Recognition of the phosphocarrier protein HPr by an antibody Fv

A phenylalanine projecting from a helix marked the antibody's site on the phosphocarrier protein HPr from Bacillota. An isoleucine and a methionine extended it into a hydrophobic patch, with polar and charged residues nearby. All structures and binding effects described here were predicted by computation, and none was measured.

Target sequence: MVEQNVIVKNETGLHARPAASLVQFVKNFDGKVELIKDGKTANAKSIFNVMALGISQDTEVTVRLDGENEEENLKKLVEFIENLED

Starting antibody: VH: EVQLVQSGAEVKKPGSSVKVSCKASGYTFTDYSMHWVRQAPGQGLEWIGEIFPNNGNTNYNQKFKDRATLTVDKSTSTAYMELSSLRSEDTAVYYCARLDYDDNGRLYLGIWGQGTLVTVSS VL: DIQMTQSPSSVSASVGDRVTITCKASQGDYNFLAWYQQKPGKSPKLLIYAAGNLHSGVPSRFSDSGSGTDFTLTISSLQPEDFATYFCQQHYGSSFTFGGGTKVEIK

This is the structural model for those sequences.
Amino acid sequence: MVEQNVIVKNETGLHARPAASLVQFVKNFDGKVELIKDGKTANAKSIFNVMALGISQDTEVTVRLDGENEEENLKKLVEFIENLED
Amino acid sequence: EVQLVQSGAEVKKPGSSVKVSCKASGYTFTDYSMHWVRQAPGQGLEWIGEIFPNNGNTNYNQKFKDRATLTVDKSTSTAYMELSSLRSEDTAVYYCARLDYDDNGRLYLGIWGQGTLVTVSS
Amino acid sequence: DIQMTQSPSSVSASVGDRVTITCKASQGDYNFLAWYQQKPGKSPKLLIYAAGNLHSGVPSRFSDSGSGTDFTLTISSLQPEDFATYFCQQHYGSSFTFGGGTKVEIK
């Protein structure tokens, strides 16, 4: 299990289009993929779990992975989130 | 079969509150958000807000945020919309609708309840 | 705040006519646009979502298009069951907004 903080920079945060992009990006990752904010945990493979966090622009979120290739996938996901577009 | 079944019609006096229920079945209630939409007689559709049953978080149309309260009861798979300080212009059919997605993560309101008529009159 | 302007508000047409309905949004894009049909006394029914995806069971005479924030629903050959009110809807961020509706009436 690995985790890292990342700042969501895009204008709409993790809502609608960016949330859908995130879910598609991680859908084939092995194991658990989680987003954590203010003690609330979301399954990153579920668009509704992701949107329910209410993540807006400039919000710091914790990304946590537990599965095969978790270190490589964490690096990929952190970079993906940093470069999200609306 | 996915279904949304709403509570029955209500007649209310101005200044009171109404609480409409929407019972979901045929799917995992906490996996989808629930939306509320209303339609005044002869008028268009007006989005009220959404609630995420998994954690209770909500998003409201700014017009309604001071009067509308969305809640859920996870144990009964039921969503609720409460509207306070009712006025005659709140007379409408109130719908619940589940937000769905396709295999590409595209979003749409695919499942609608049957609607609940709320009439506000003295 | 997202604003949707739908036009015309009504159209009178005959069976077999081509009907075009437009929506303009202050923000959003075609990938998050949906169109709904509503008959009197019934719940809205999804027709098209997310850039031209016909919902299951929707006839191929229904199509849409979008450029920027300008969107169009087309019924290529109007049928008796198509006399209804049509709504566009878009979402952007956490906001959902419907257009004002277009009533398609028999001429």

Antibody residues carry the prefix HC (heavy chain) or LC (light chain), and unprefixed residues belong to HPr. Numbering is sequential along each chain and follows no antibody scheme.

Round 1. HC D31N, HC N54R and HC Y101R were introduced together. HC Y101 had packed against I47 and F48, while HC D31 had grazed F48 and HC N54 had grazed N49 and A52. In this variant, the predicted interaction was greatly weakened, and no reliable pose emerged. Arginine may have fitted poorly beside the patch, although its effect was not isolated.

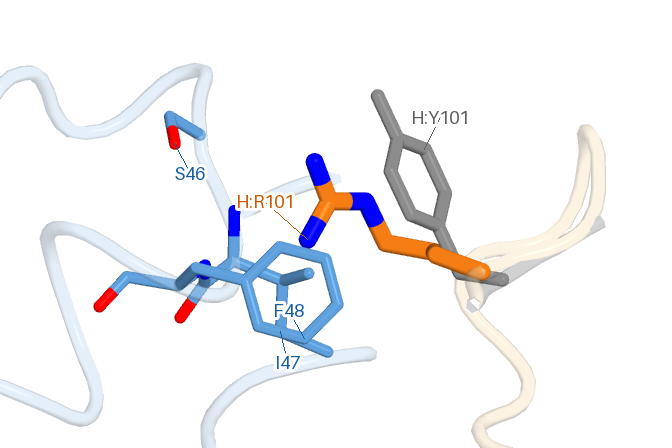
HC Y101R laid onto the earlier pose, with the old side chain gray, the new one orange, and target S46, I47 and F48 blue. Only one of the repeated predictions is pictured each time, with dashes for its possible hydrogen bonds; the description keeps to bonds found in a majority of the models.

Round 2. The substitutions were HC F52D, HC N55Y, HC N104Y and LC D29Q. HC F52 had rested on M51 and A52, HC N55 had hydrogen-bonded to the A52 backbone, HC N104 had brushed Q24, and LC D29 had formed a salt bridge with R17. Modelled affinity appeared lower than that of the starting design. The variant could not be placed with confidence, perhaps because packing, hydrogen bonding and charge pairing were disturbed at once.

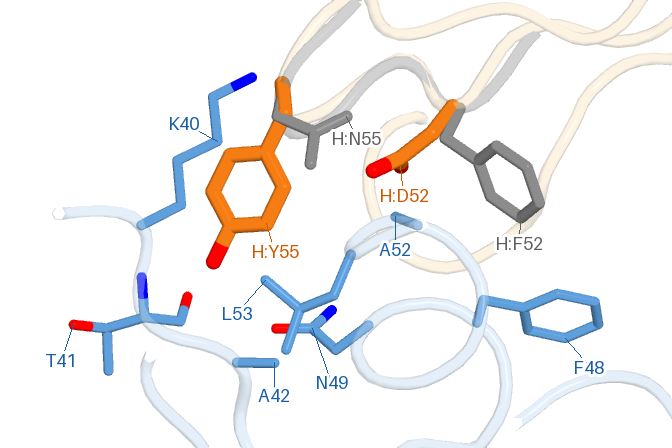
HC N55Y and HC F52D laid onto the earlier pose, near target K40, F48, N49 and A52.

Round 3. HC N54H altered a glancing contact with N49 and A52, while HC L99Q and HC Y101L replaced two partners of F48, the latter also touching I47. Together they pushed predicted binding sharply downward. No dependable pose was found, but a polar glutamine against the F48 ring was a plausible liability.

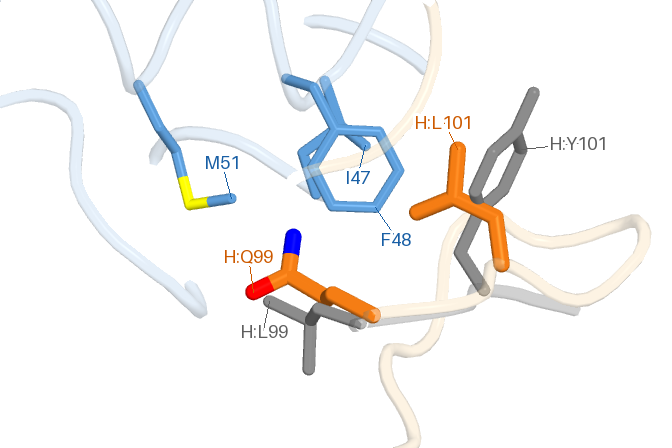
HC Y101L and HC L99Q laid onto the earlier pose, beside target I47, F48 and M51.

Round 4. HC Y101D alone replaced the tyrosine lying against I47 and F48. The computed effect was highly favorable for binding, and the variant became the best design so far. Aspartate, though shorter and charged, touched the same two residues, so the contacts did not explain the gain.

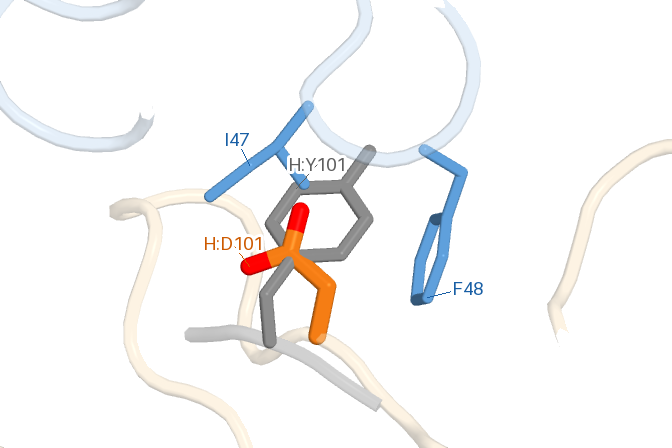
HC Y101D beside target I47 and F48.

Round 5. LC Y30R, LC N31K and LC F96L changed three residues that had no persistent contact with HPr. The prediction was enhanced binding, and all three were carried forward. The new side chains made no lasting contact either, and HC L107 lost its contact with F48. Any benefit was presumably indirect, through charge or loop shape.

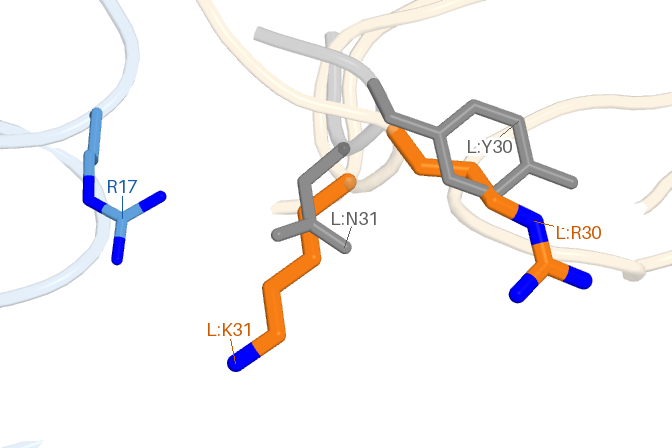
LC N31K and LC Y30R, shown with target R17.

Round 6. HC N104V replaced an asparagine in light contact with Q24. In this variant, the modelled interaction was weakened. Valine found no steady partner. HC F52 and HC N54 took over from HC Y32 and HC L99 against F48, and HC D101 lost I47. A small polar side chain probably suited this edge of the site better than a branched hydrocarbon.

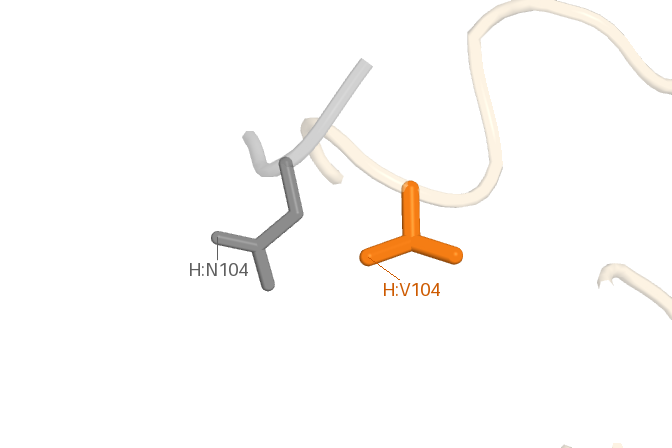
HC N104V, with the old antibody laid onto the new pose and no target residue close enough to draw.

Round 7. HC L99Q, HC G105Y and LC S94V changed, respectively, a leucine against F48, a glycine skimming A20 and I47, and a serine against H15. Predicted affinity appeared far lower than that of the best design so far. HC Y105 met A20 and hydrogen-bonded to Q24, and LC V94 kept the H15 contact. However, the pose shifted: HC Q99 only grazed F48, and HC Y32 and HC D101 lost their packing on the patch. These losses likely outweighed the new hydrogen bond.

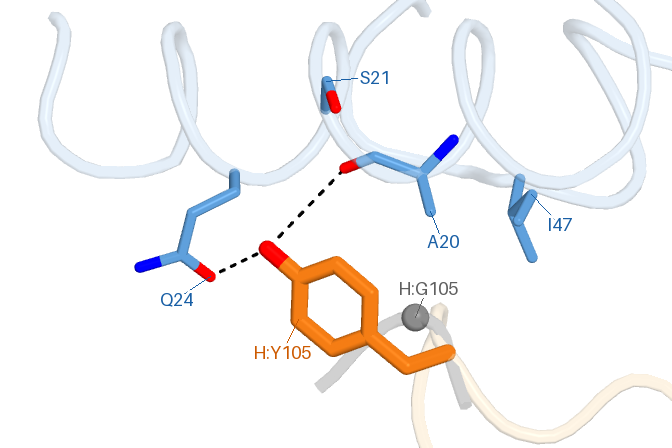
HC G105Y among target A20, S21, Q24 and I47.

Round 8. HC L107P, LC D29T and LC S94K replaced the leucine on I47 and M51, the aspartate paired with R17, and the serine on H15. They drove computed binding steeply downward. Lysine still lay against H15, but proline made no stable contact and threonine scarcely reached R17. Lost hydrophobic packing and the missing salt bridge could each have contributed.

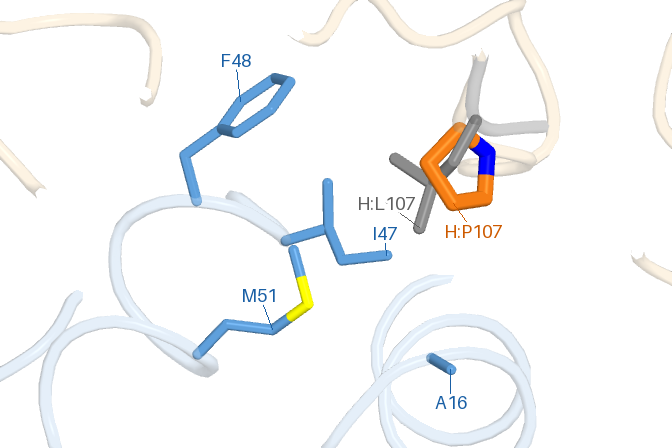
HC L107P with target A16, I47, F48 and M51.

Round 9. HC G105M and HC L107Y changed the glycine near A20 and I47 and the leucine on I47 and M51, while LC F32M replaced a ring covering A16, R17 and A20. The expected effect was strongly unfavorable for binding. HC M105 reached A20 as LC M32 gave it up, HC Y107 kept only M51, and HC D101 also lost I47. Uncovering that isoleucine was a likely cost.

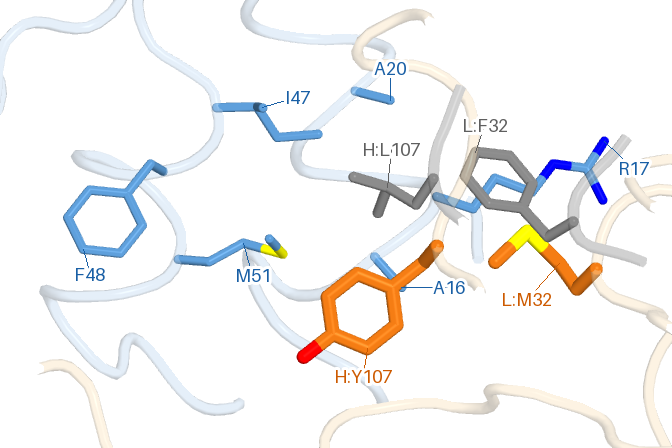
HC L107Y and LC F32M with target A16, R17, A20, I47 and M51.

Round 10. HC D31L, HC N57F and LC S94Q altered a faint contact with F48, a hydrogen bond to the A52 backbone, and packing against H15. The prediction was reduced binding. HC L31 remained marginal, HC F57 lay on A52 and G54, LC Q94 added a hydrogen bond to H15, and HC F52 reached F48. These additions apparently did not repay the backbone hydrogen bond, which a phenyl ring cannot form.

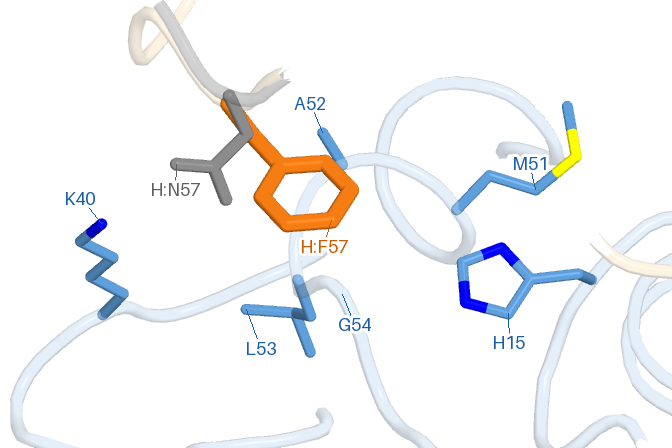
HC N57F near target M51, A52, L53 and G54.

Round 11. HC Y32M replaced a ring against F48, HC N59H a residue brushing H15, and LC G93L a glycine skirting T12, H15 and A16. In this variant, the computed interaction was weakened. Methionine held F48, joined by HC F52 and HC L107. LC L93 settled on T12 and H15, but LC Y92 and LC S94 lost those partners, suggesting that leucine merely displaced its neighbors.

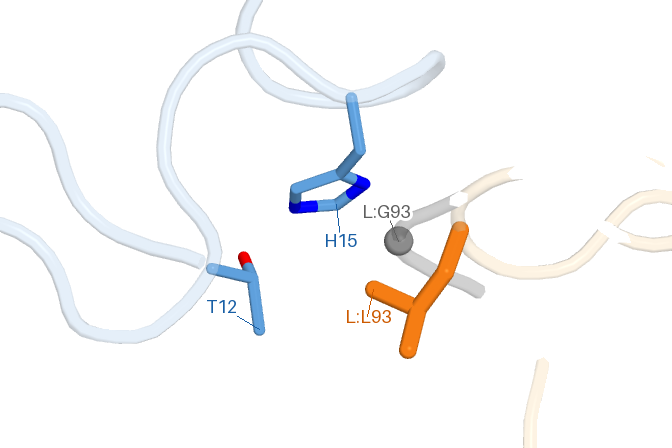
LC G93L beside target T12 and H15.

Round 12. HC L99I, HC N104Y and HC L107Y changed the leucine on F48, the asparagine near Q24, and the leucine on I47 and M51. Modelled affinity appeared much lower than that of the best design so far. Neither HC I99 nor HC Y104 held a contact, and HC Y107 exchanged I47 for A16. HC Y32 and HC D101 came off the patch, although HC F52 and HC N54 gained F48. Poor coverage of I47 was again a possible cause.

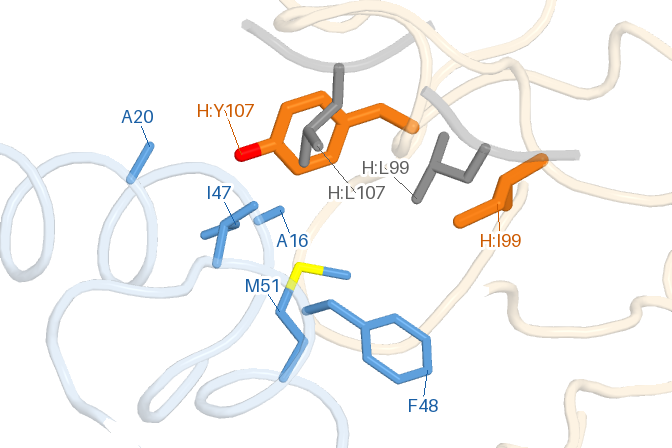
HC L107Y and HC L99I with target A16, I47, F48 and M51.

Round 13. HC D101Y and LC L96F restored two starting residues, accompanied by HC N104D and LC S94V. HC D101 had touched I47 and F48, HC N104 had grazed Q24, LC S94 had rested on H15, and LC L96 had lacked a steady partner. The set pushed predicted binding upward and was carried forward. HC D104 formed a salt bridge with K27, while the other three positions kept their contact patterns. Around F48, HC F52 and HC N54 replaced HC Y32 and HC L99. The new charge pair was a plausible contributor, but no substitution was isolated.

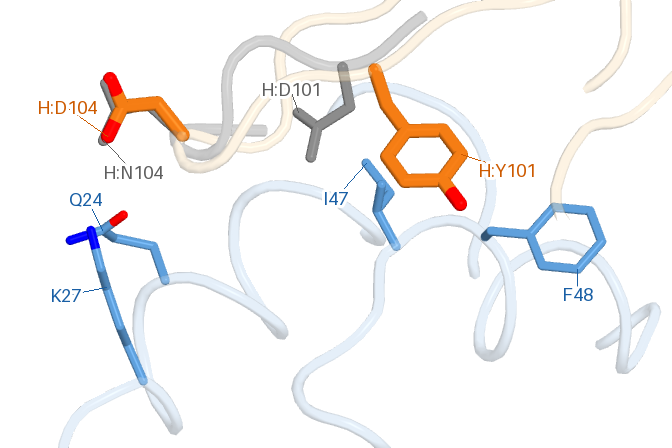
HC D101Y and HC N104D with target Q24, K27, I47 and F48.

Round 14. HC F52Y, HC N54S, HC N55G and LC G93A were combined. HC F52 had covered F48, M51 and A52, HC N54 had touched F48, HC N55 had hydrogen-bonded to the A52 backbone, and LC G93 had skirted T12, H15 and A16. The computed effect was highly unfavorable, and no trustworthy pose remained. Removing the amide of HC N55 or adding a hydroxyl beside the patch may have unseated the second HC loop.

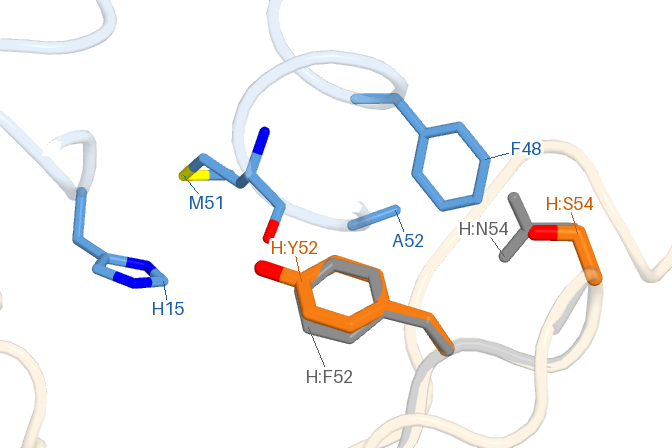
HC F52Y and HC N54S laid onto the earlier pose, with target H15, F48, M51 and A52.

Round 15. LC F32G replaced the phenylalanine lying across A16, R17 and A20. The prediction was reduced binding. Glycine only brushed R17, the salt bridge from HC D104 to K27 disappeared, and F48 passed from HC F52 and HC N54 to HC Y32, HC S33 and HC L99. The ring probably both covered the small alanines and steadied the antibody's orientation.

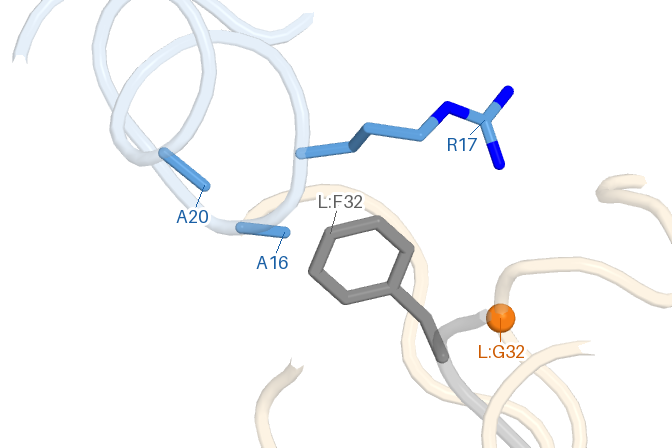
LC F32G opposite target A16, R17 and A20.

Round 16. HC G105W, LC Y92D and LC G93N replaced the glycine near A20 and I47, the tyrosine on T12, and the glycine near T12, H15 and A16. In this variant, the predicted interaction was greatly weakened. HC W105 spread over V23, Q24 and I47, while LC N93 touched P18 and hydrogen-bonded to T12 and the R17 backbone. However, LC D92 left T12, HC L107 lost M51, and F48 changed partners as in round 15. The new contacts seemingly came at the expense of more useful packing.

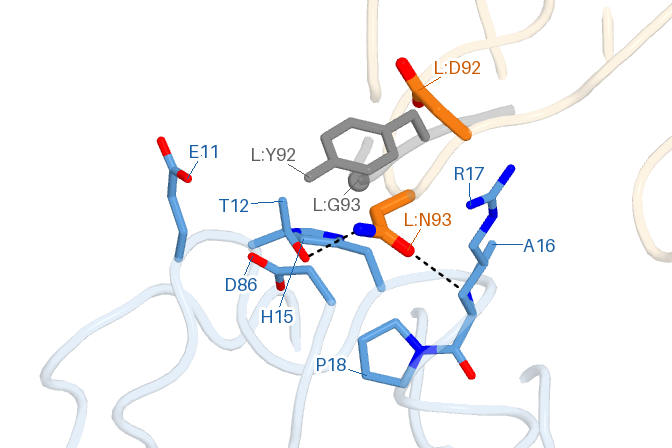
LC G93N and LC Y92D near target T12, H15, A16, R17 and P18.

The best design overall came from round 13 and was predicted to bind far better than the start, with a confidently modelled interface. It retained HC N104D, LC Y30R, LC N31K and LC S94V.

Final antibody: VH: EVQLVQSGAEVKKPGSSVKVSCKASGYTFTDYSMHWVRQAPGQGLEWIGEIFPNNGNTNYNQKFKDRATLTVDKSTSTAYMELSSLRSEDTAVYYCARLDYDDDGRLYLGIWGQGTLVTVSS VL: DIQMTQSPSSVSASVGDRVTITCKASQGDRKFLAWYQQKPGKSPKLLIYAAGNLHSGVPSRFSDSGSGTDFTLTISSLQPEDFATYFCQQHYGVSFTFGGGTKVEIK

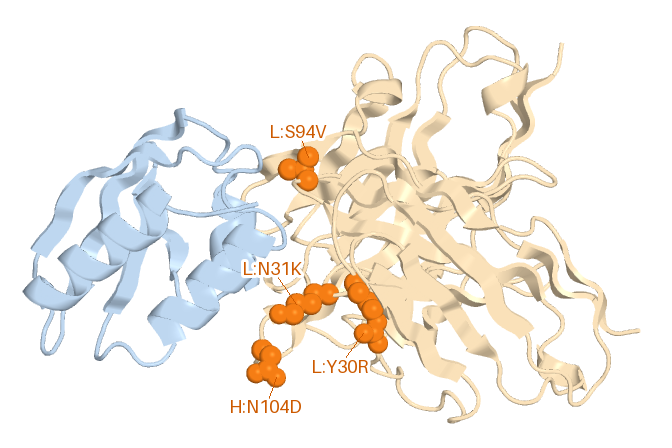
The final complex, with HPr pale blue, the antibody pale orange, and side chains differing from the start as orange spheres.

The predictions favored hydrophobic cover for I47, F48 and M51, supplied mainly by HC F52, HC Y101 and HC L107. HC position 101 did not require a ring, since aspartate did far better there in the only isolated comparison. On the adjacent surface they favored an aromatic LC F32 over A16, R17 and A20, with LC H91 on A16, LC Y92 on T12 and a compact LC V94 on H15. Short polar side chains completed the rim: HC N55 and HC N57 hydrogen-bonded to the A52 backbone, LC D29 paired with R17, and HC D104 with K27.

The predictions disfavored valine at HC position 104 and glycine at LC position 32. Less certainly, because the substitutions came in groups, they also disfavored enlarging HC G105 or LC G93, replacing HC L99 or HC L107, and giving up the polar partners of A52 and R17. Added contacts generally brought no predicted benefit when they disturbed this arrangement.